The starting design was a nanobody modelled against the ribonuclease VapC from Bacteroidota, resting on a largely helical surface mainly through CDR2 and CDR3.

Target sequence: MNGNSLLLDTNAVLYVLAGDETLAAFLNGKDLYLSIISELELLSYKKLTQKETKAITSFLKELKIEGISEEIKHITINIRKATSLKLPDCIIAATSKALSIPLVTSDKQLGAVEGLDVILYER

Starting nanobody: EVQVVESGGGLVQPGGSLRLSCAASGFTSSFSNVVIGWYRQAPGNQHERVAIINLLEDTEYPDSVKGRFTISRDNAKNTGYLQMNSLKSEDTAVYYCAARSMLGRYRTYWGQGTQVTVSS

Structure prediction before any mutation:
């Protein structure tokens, strides 16, 4: 397990982009990963301005973006069958499990995923 | 190595204005990927954030300075600014710039501070 690496969910990225001090202090010194699904969610919001899109794109280049491998696909399917989570959340959880790095999230429902290492933050 | 240096502090009368600068050096990538914050600390107090400009270029201020302080940046010069207007004696403090870079690892760089004294 990589003790200095964290996977962020989509909302955690939004808080970092906004400059949240509490989350920033927690993430200081860590290597940050993101699922491709979170990248898609961030960049596909219909009301993004050109300035916001540029800022998000520049920021995401500094993160390790993880695609959907065969292992992640398999774990996603199992999580979807075993929980009531929506498919995007299943993919994010599966990415955390496949990489063996903790998932940083504010969504308590992710605690339902067996064997998932979850770090909860409050907003 | 990244360094952050504040300047522009000084002595000013109540109602006056100052413009603080936050000069950054040593960044290897675009300054637009750096979050800039201004903080202050008066003797005996905890530090207080007085302005932030985030990666979405949104700004935020606490009520104590809203309407009087304006944060801005010049990414071509790797410099952030804090325009302080209508200064009051309670604004007297050491002002610090913090730059948060996402280069490889998420890191925060602090300056040494610049003194602002508001006195008649």
């Amino acid at each position: 397990m990589n003790g200095n690496s964290l996977l962020l969910d989509t909302n955690a990225v939004l808080y970092v982009l906004a400059g949240d001090e509490t989350l920033a202090a927690f993430l200081n010194g860590k290597d940050l990963y993101l699922s491709i699904i979170s990248e898609l969610e961030l960049l596909s919001y219909k009301k993004l301005t050109q300035k916001e899109t540029k800022a998000i794109t520049s920021f995401l280049k500094e993160l390790k973006i993880e695609g959907i491998s065969e292992e992640i696909k398999h774990i996603t399917i199992n999580i979807r069958k075993a929980t009531s989570l929506k498919l995007p959340d299943c993919i994010i959880a599966a990415t955390s499990k496949a990489l063996s790095i903790p998932l940083v999230t504010s969504d308590k429902q992710l605690g339902a995923v067996e064997g998932l290492d979850v770090i909860l933050y409050e907003r | 190595e990244v360094q952050v240096v504040e300047s522009g502090g000084g002595l000013v009368q109540p109602g006056g204005s100052l413009r603080l600068s936050c000069a950054a050096s040593g960044f290897t990538s675009s300054f637009s990927n750096v979050v800039i914050g201004w903080y202050r600390q008066a003797p005996g107090n905890q530090h207080e954030r007085v302005a932030i400009i985030n990666l979405l270029e949104d700004t935020e201020y606490p009520d104590s300075v809203k309407g009087r302080f304006t944060i801005s940046r010049d990414n071509a010069k790797n410099t952030g600014y804090l325009q302080m207007n209508s200064l009051k004696s309670e604004d007297t403090a050491v002002y610090y710039c913090a730059a948060r870079s996402m280069l490889g690892r998420y890191r925060t760089y602090w300056g040494q501070g610049t003194q602002v004294t508001v006195s008649s």

All structures and binding outcomes here came from computation, and none was measured. Residues are numbered sequentially along each chain, not by an antibody scheme.

In CDR2, N54 and L55 hydrogen-bonded to the backbone of target A18 and L17, respectively, while E57 formed a salt bridge with target K51. In CDR3, M102 lay against target F59 and E62, and R105 and Y106 reached the loop at target G29. Target E21 was paired with binder R49 and R100 and hydrogen-bonded to binder Y39. This design was the first parent, the running best from which variants were made and against which they were judged.

## Variant 1: R100M/L103H

The CDR3 pair R100M/L103H was predicted to be damaging. In the parent, R100 formed a salt bridge with target E21, and L103 only grazed target E62. Methionine cannot maintain that charge pairing, but the variant could not be placed reliably, so neither replacement could be singled out.

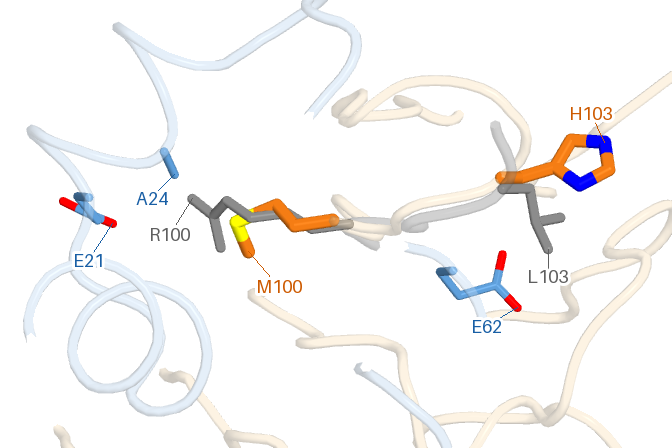
R100M/L103H near target E21, A24 and E62, with old side chains in gray, new ones in orange and target residues in blue. These views use one predicted model apiece and draw its polar contacts as dashes; only those that persist from model to model count as bonds in the text.

## Variant 2: L55I

L55I, in CDR2, gave a predicted loss. L55 had rested against target L17 and F59 while sharing a backbone hydrogen bond with L17. Isoleucine is equally hydrophobic but branches closer to the backbone, which may have crowded this close approach. No dependable pose was available to check that.

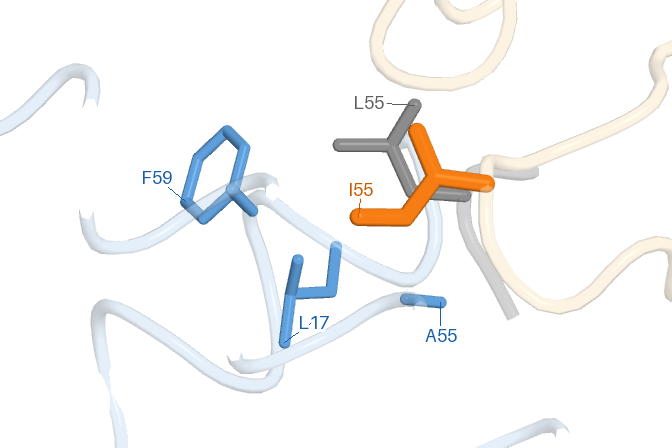
L55I beside target L17, A55 and F59.

## Variant 3: L56F/R105N

L56F/R105N was predicted to be tolerated, with no clear gain, and was not kept. In CDR2, L56 had touched target L17, whereas the larger F56 also reached target L14, A18, E52, A55 and I56. In CDR3, N105 lacked the arginine's hydrogen bond to the backbone of target G29 and merely brushed target N28. Better packing in one loop may have offset lost contact in the other.

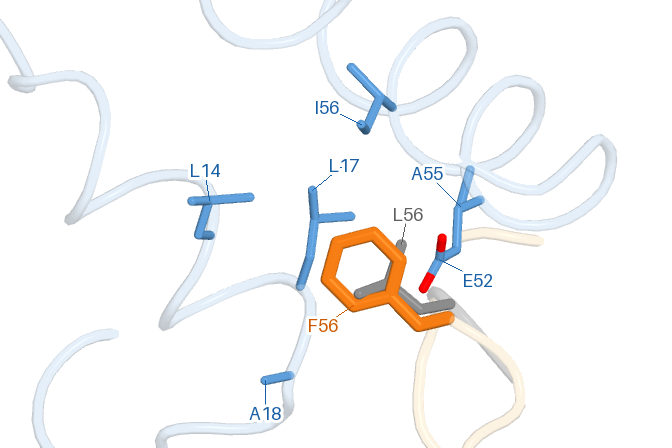
L56F among target L14, L17, A18, E52, A55 and I56.

## Variant 4: Y106F

With Y106F in CDR3, the nanobody was expected to be a weaker binder. Y106 had sat against target V16, A24, L27 and N28, its backbone bonded to that of target G29. Phenylalanine lacks only the hydroxyl, so that group may have helped seat the ring in this parent, but the variant's pose was uncertain and the contacts gave no clear reason.

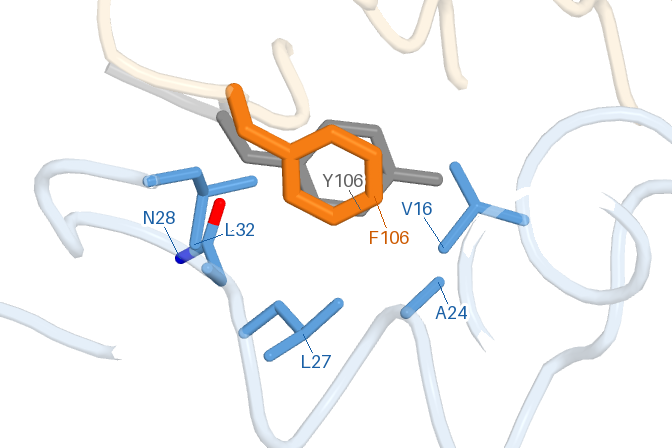
Y106F with target V16, A24, L27, N28 and L32.

## Variant 5: N54M

N54M produced a large predicted loss. This CDR2 asparagine had fitted against target L17 and A18 and hydrogen-bonded to the A18 backbone. Methionine is longer and cannot donate a side-chain hydrogen bond, which plausibly explains why no convincing binding mode emerged.

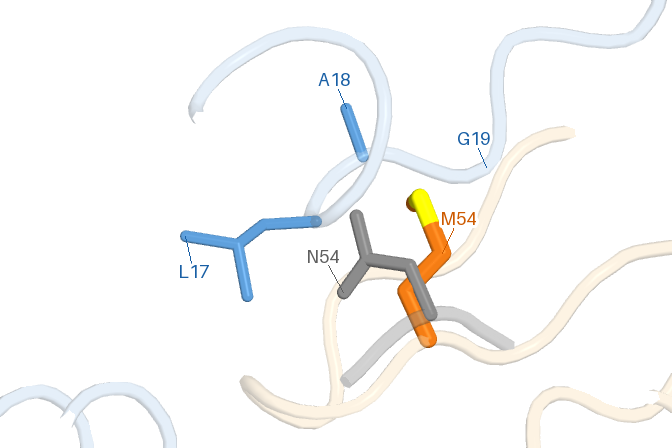
N54M laid onto the parent's pose, near target L17, A18 and G19.

## Variant 6: L56G/Y106A

L56G/Y106A was predicted to be severely damaging. It removed both the CDR2 leucine that touched target L17 and the CDR3 ring that covered target V16, A24, L27 and N28. The variant had no reliable placement, probably because both loops lost nonpolar surface, though each replacement's share was unknown.

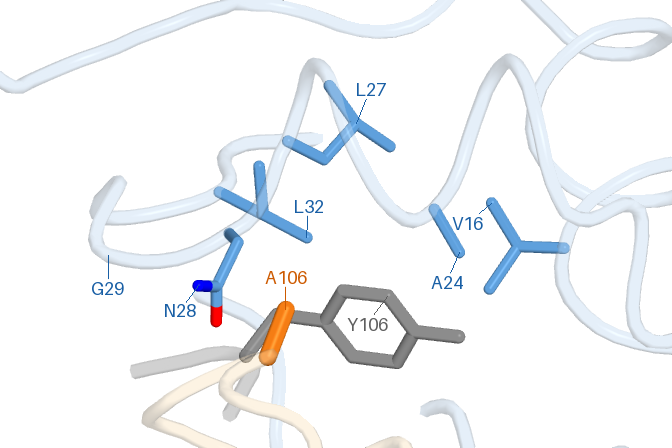
Y106A laid onto the parent's pose, with target V16, A24, L27, N28, G29 and L32.

## Variant 7: E57A

E57A, in CDR2, was predicted to be advantageous, and this variant became the parent. Alanine gave up the salt bridge with target K51 and hardly reached that residue, and binder L56 lost contact with target L17. Meanwhile, binder M102 gained packing against target L63, and binder R105 against target N4 and K30. An exposed salt bridge competes with water and can be worth little, so releasing it may have let CDR3 settle more favorably.

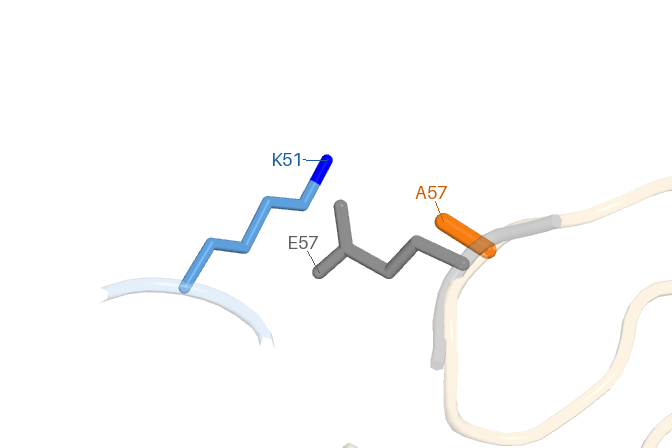
E57A beside target K51.

## Variant 8: R105L

The R105L variant was expected to be a much weaker binder. In the new parent, this CDR3 arginine lay along target N4, G29, K30 and D31 and formed a salt bridge with D31. Leucine has neither the charge nor the reach, and probably suited that polar patch poorly. Its own contacts could not be established.

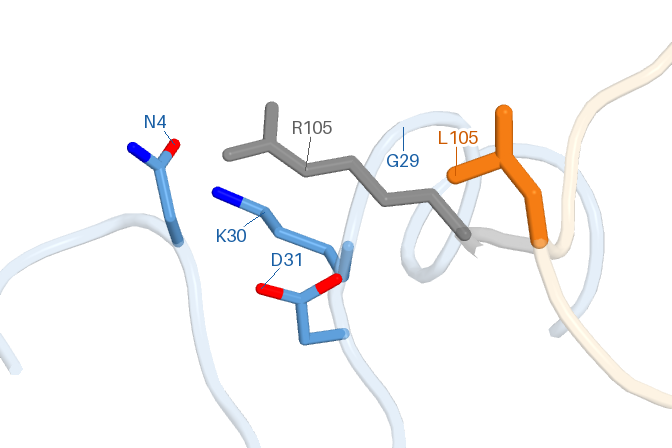
R105L laid onto the parent's pose, near target N4, G29, K30 and D31.

## Variant 9: S32G/N54M

S32G/N54M brought a large predicted loss. S32, in CDR1, had only skimmed target S58, whereas N54 still hydrogen-bonded to the backbone of target A18. The variant's pose was unreliable. N54M was the likelier cause, given its earlier result alone, although S32G was never isolated.

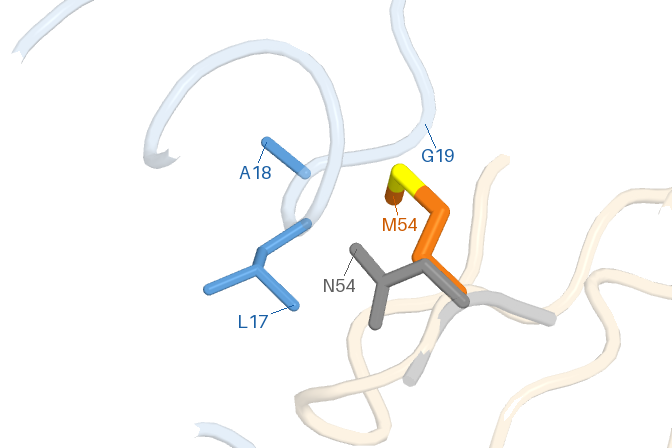
N54M with target L17, A18 and G19.

## Variant 10: R100M

On its own, R100M was predicted to be damaging. In this parent, R100 of CDR3 leaned on target A24, but M100 lay against target E21 in a shifted pose. Binder L56 regained target L17, and binder M102 picked up target G19 and A24. In CDR1, however, S29 lost its hydrogen bond to target E62, and N33 lost its hold on target S58. The new packing apparently did not compensate.

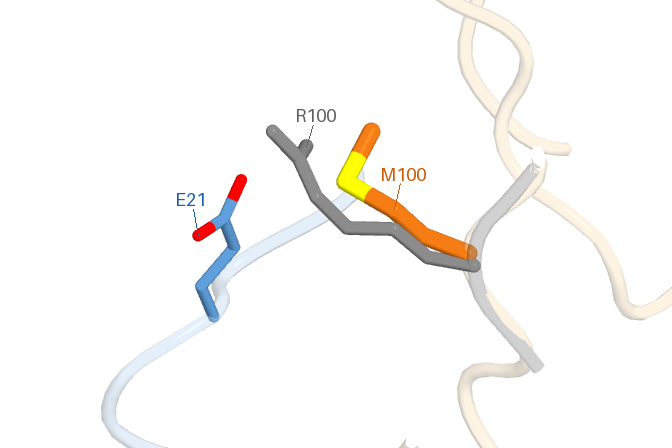
R100M near target E21, with the parent laid onto the new pose.

## Variant 11: R100T

R100T yielded a predicted gain and was carried forward. The small threonine left target A24 and scarcely met target E21, and the pose shifted. Binder S29 and N33 lost the same contacts as with methionine, but this time binder S32 formed a hydrogen bond with target S58. Binder L56 and M102 also gained packing against target L17 and V16, respectively.

Both replacements at position 100 removed the charge, so that alone could not explain the result. The shorter side chain may have made room for a better fit elsewhere.

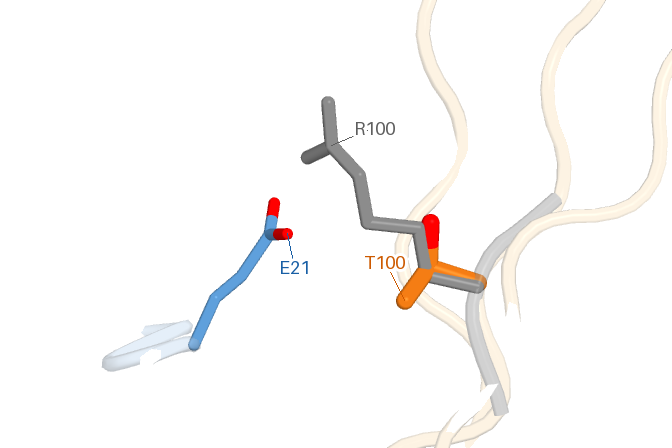
R100T near target E21, with the parent laid onto the new pose.

## Variant 12: L55M

L55M was predicted to be neutral, and the parent was retained. Like leucine, M55 in CDR2 nestled against target L17 and F59 and kept the backbone hydrogen bond to L17. A flexible, unbranched side chain seemed to fit where isoleucine had not, although the two were tried in different parents.

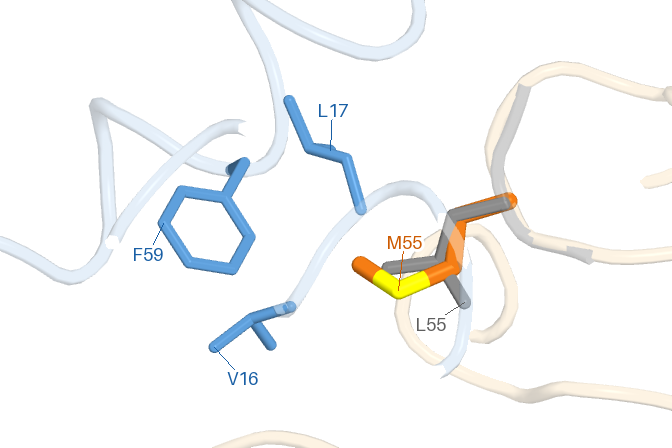
L55M beside target V16, L17 and F59.

## Variant 13: A57L/Y106F

The A57L/Y106F variant was expected to be a stronger binder and became the parent. In CDR2, A57 had made no lasting contact, while L57 reached target K51, whose long hydrocarbon stem can suit a nonpolar partner. In CDR3, F106 lost the tyrosine's hydrogen bond to target E21 but kept its packing against target E21, A24, A25 and N28 and its backbone hydrogen bond to N28.

Elsewhere, binder N33 gained contact with target F59 and binder L56 with target I56, while binder M102 left target E21. Y106F alone had been a predicted loss earlier, when the ring had partly different neighbors. Either the new setting suited phenylalanine or L57 outweighed its cost; no variant separated these possibilities.

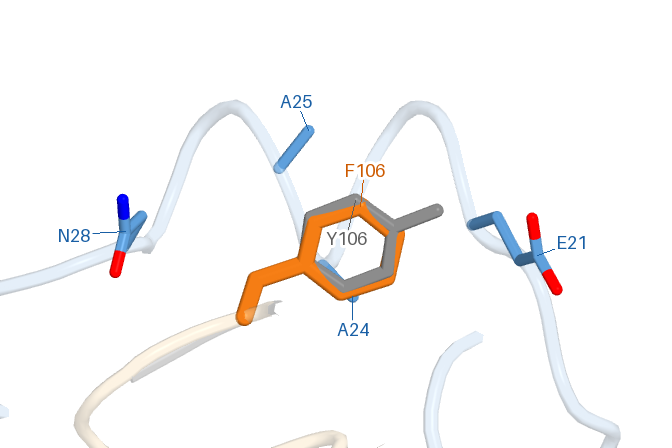
Y106F with target E21, A24, A25 and N28.

## Variant 14: N33H

N33H, in CDR1, resulted in a predicted loss. N33 had simply rested on target F59, whereas H33 hydrogen-bonded to the backbone of target S58 and F59 and touched both, along with target E62. These richer contacts did not explain the outcome, a reminder that added interactions need not improve a design.

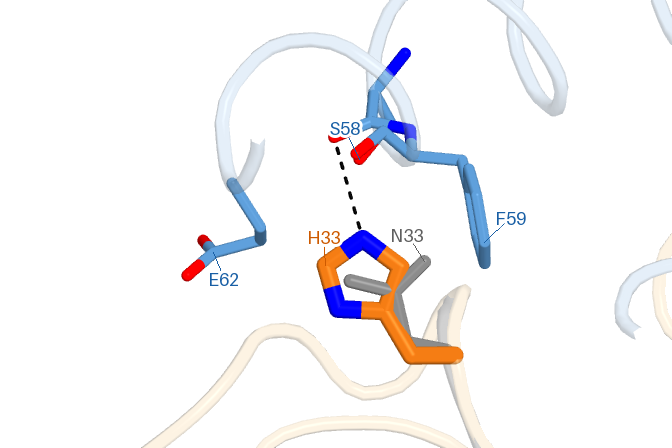
N33H beside target S58, F59 and E62.

## Variant 15: N33Y/L55M

N33Y/L55M was predicted to be highly damaging. Binder N33 and L55 had both contacted target F59, and the variant found no trustworthy pose. Because L55M alone had been tolerated in the previous parent, suspicion fell on the bulky tyrosine, or on crowding between the two new side chains.

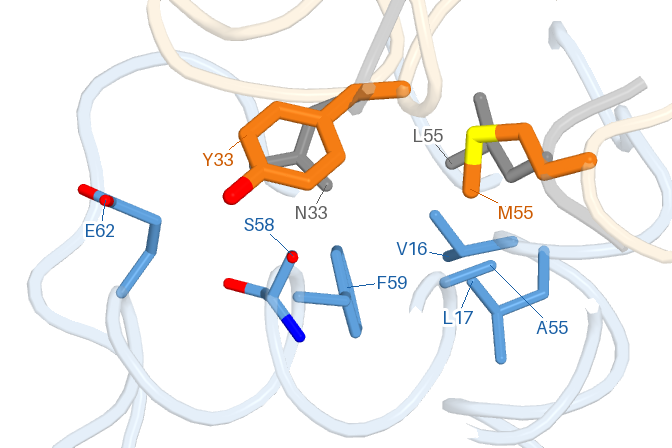
N33Y/L55M among target V16, L17, A55, S58, F59 and E62.

## Variant 16: L103W/R105I

A large predicted loss followed the CDR3 replacements L103W/R105I. In the parent, L103 fitted against target F59 and E62, while R105 made only glancing contact with target N28. Tryptophan may have been too large, or isoleucine may have altered the loop's shape, but without a reliable pose the cause remained open.

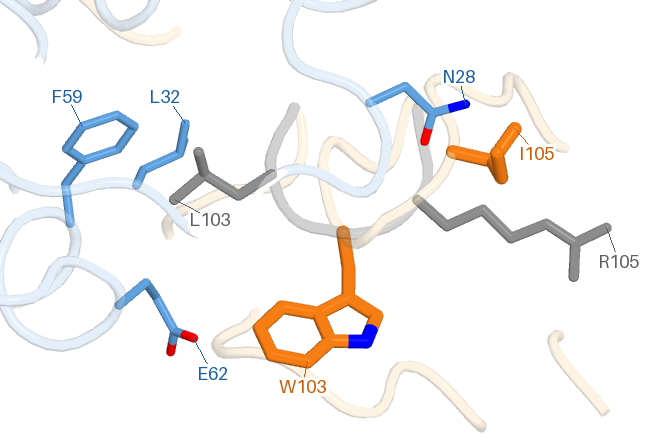
L103W/R105I laid onto the parent's pose, near target N28, L32, F59 and E62.

## The final design and what the target favors

The best design was variant 13, which differed from the start by E57L/R100T/Y106F. It was expected to be a much stronger binder than the starting nanobody, and its interface was modelled with confidence.

Final nanobody: EVQVVESGGGLVQPGGSLRLSCAASGFTSSFSNVVIGWYRQAPGNQHERVAIINLLLDTEYPDSVKGRFTISRDNAKNTGYLQMNSLKSEDTAVYYCAATSMLGRFRTYWGQGTQVTVSS

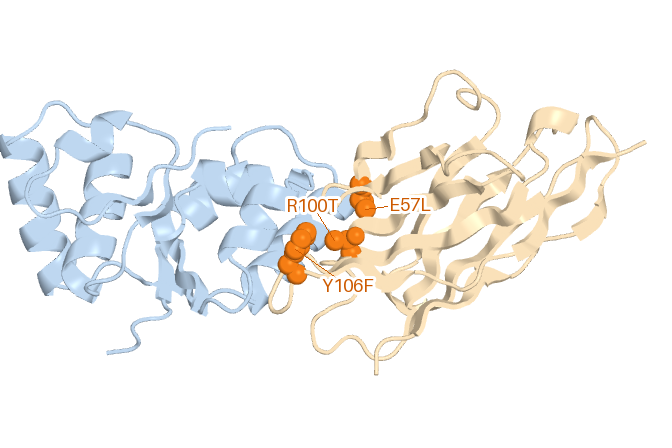
The whole final complex, with the target in pale blue, the binder in pale orange and the side chains of E57L/R100T/Y106F as orange spheres.

The predictions favored backbone hydrogen bonds surrounded by moderate nonpolar packing. In CDR2, that meant asparagine at 54 to bond with target A18, leucine or methionine at 55 against target L17 and F59, and a hydrophobic residue at 56. An uncharged side chain at 57 was preferred to a salt bridge with target K51.

In CDR3, they favored a small threonine at 100, with M102 against target V16, G19 and A24, L103 against target F59 and E62, and an aromatic ring at 106 over target A24 and its neighbors. Binder G104 supplied a backbone hydrogen bond to target G29. In CDR1, the preferred design kept compact polar residues, with S30 and S32 bonded to target S58 and N33 beside target F59.

The predictions argued against rings at binder position 33, methionine at 54 or 100, isoleucine at 55, and stripping the side chains from 56 and 106 together. They also disfavored leucine at 105 and the combination L103W/R105I.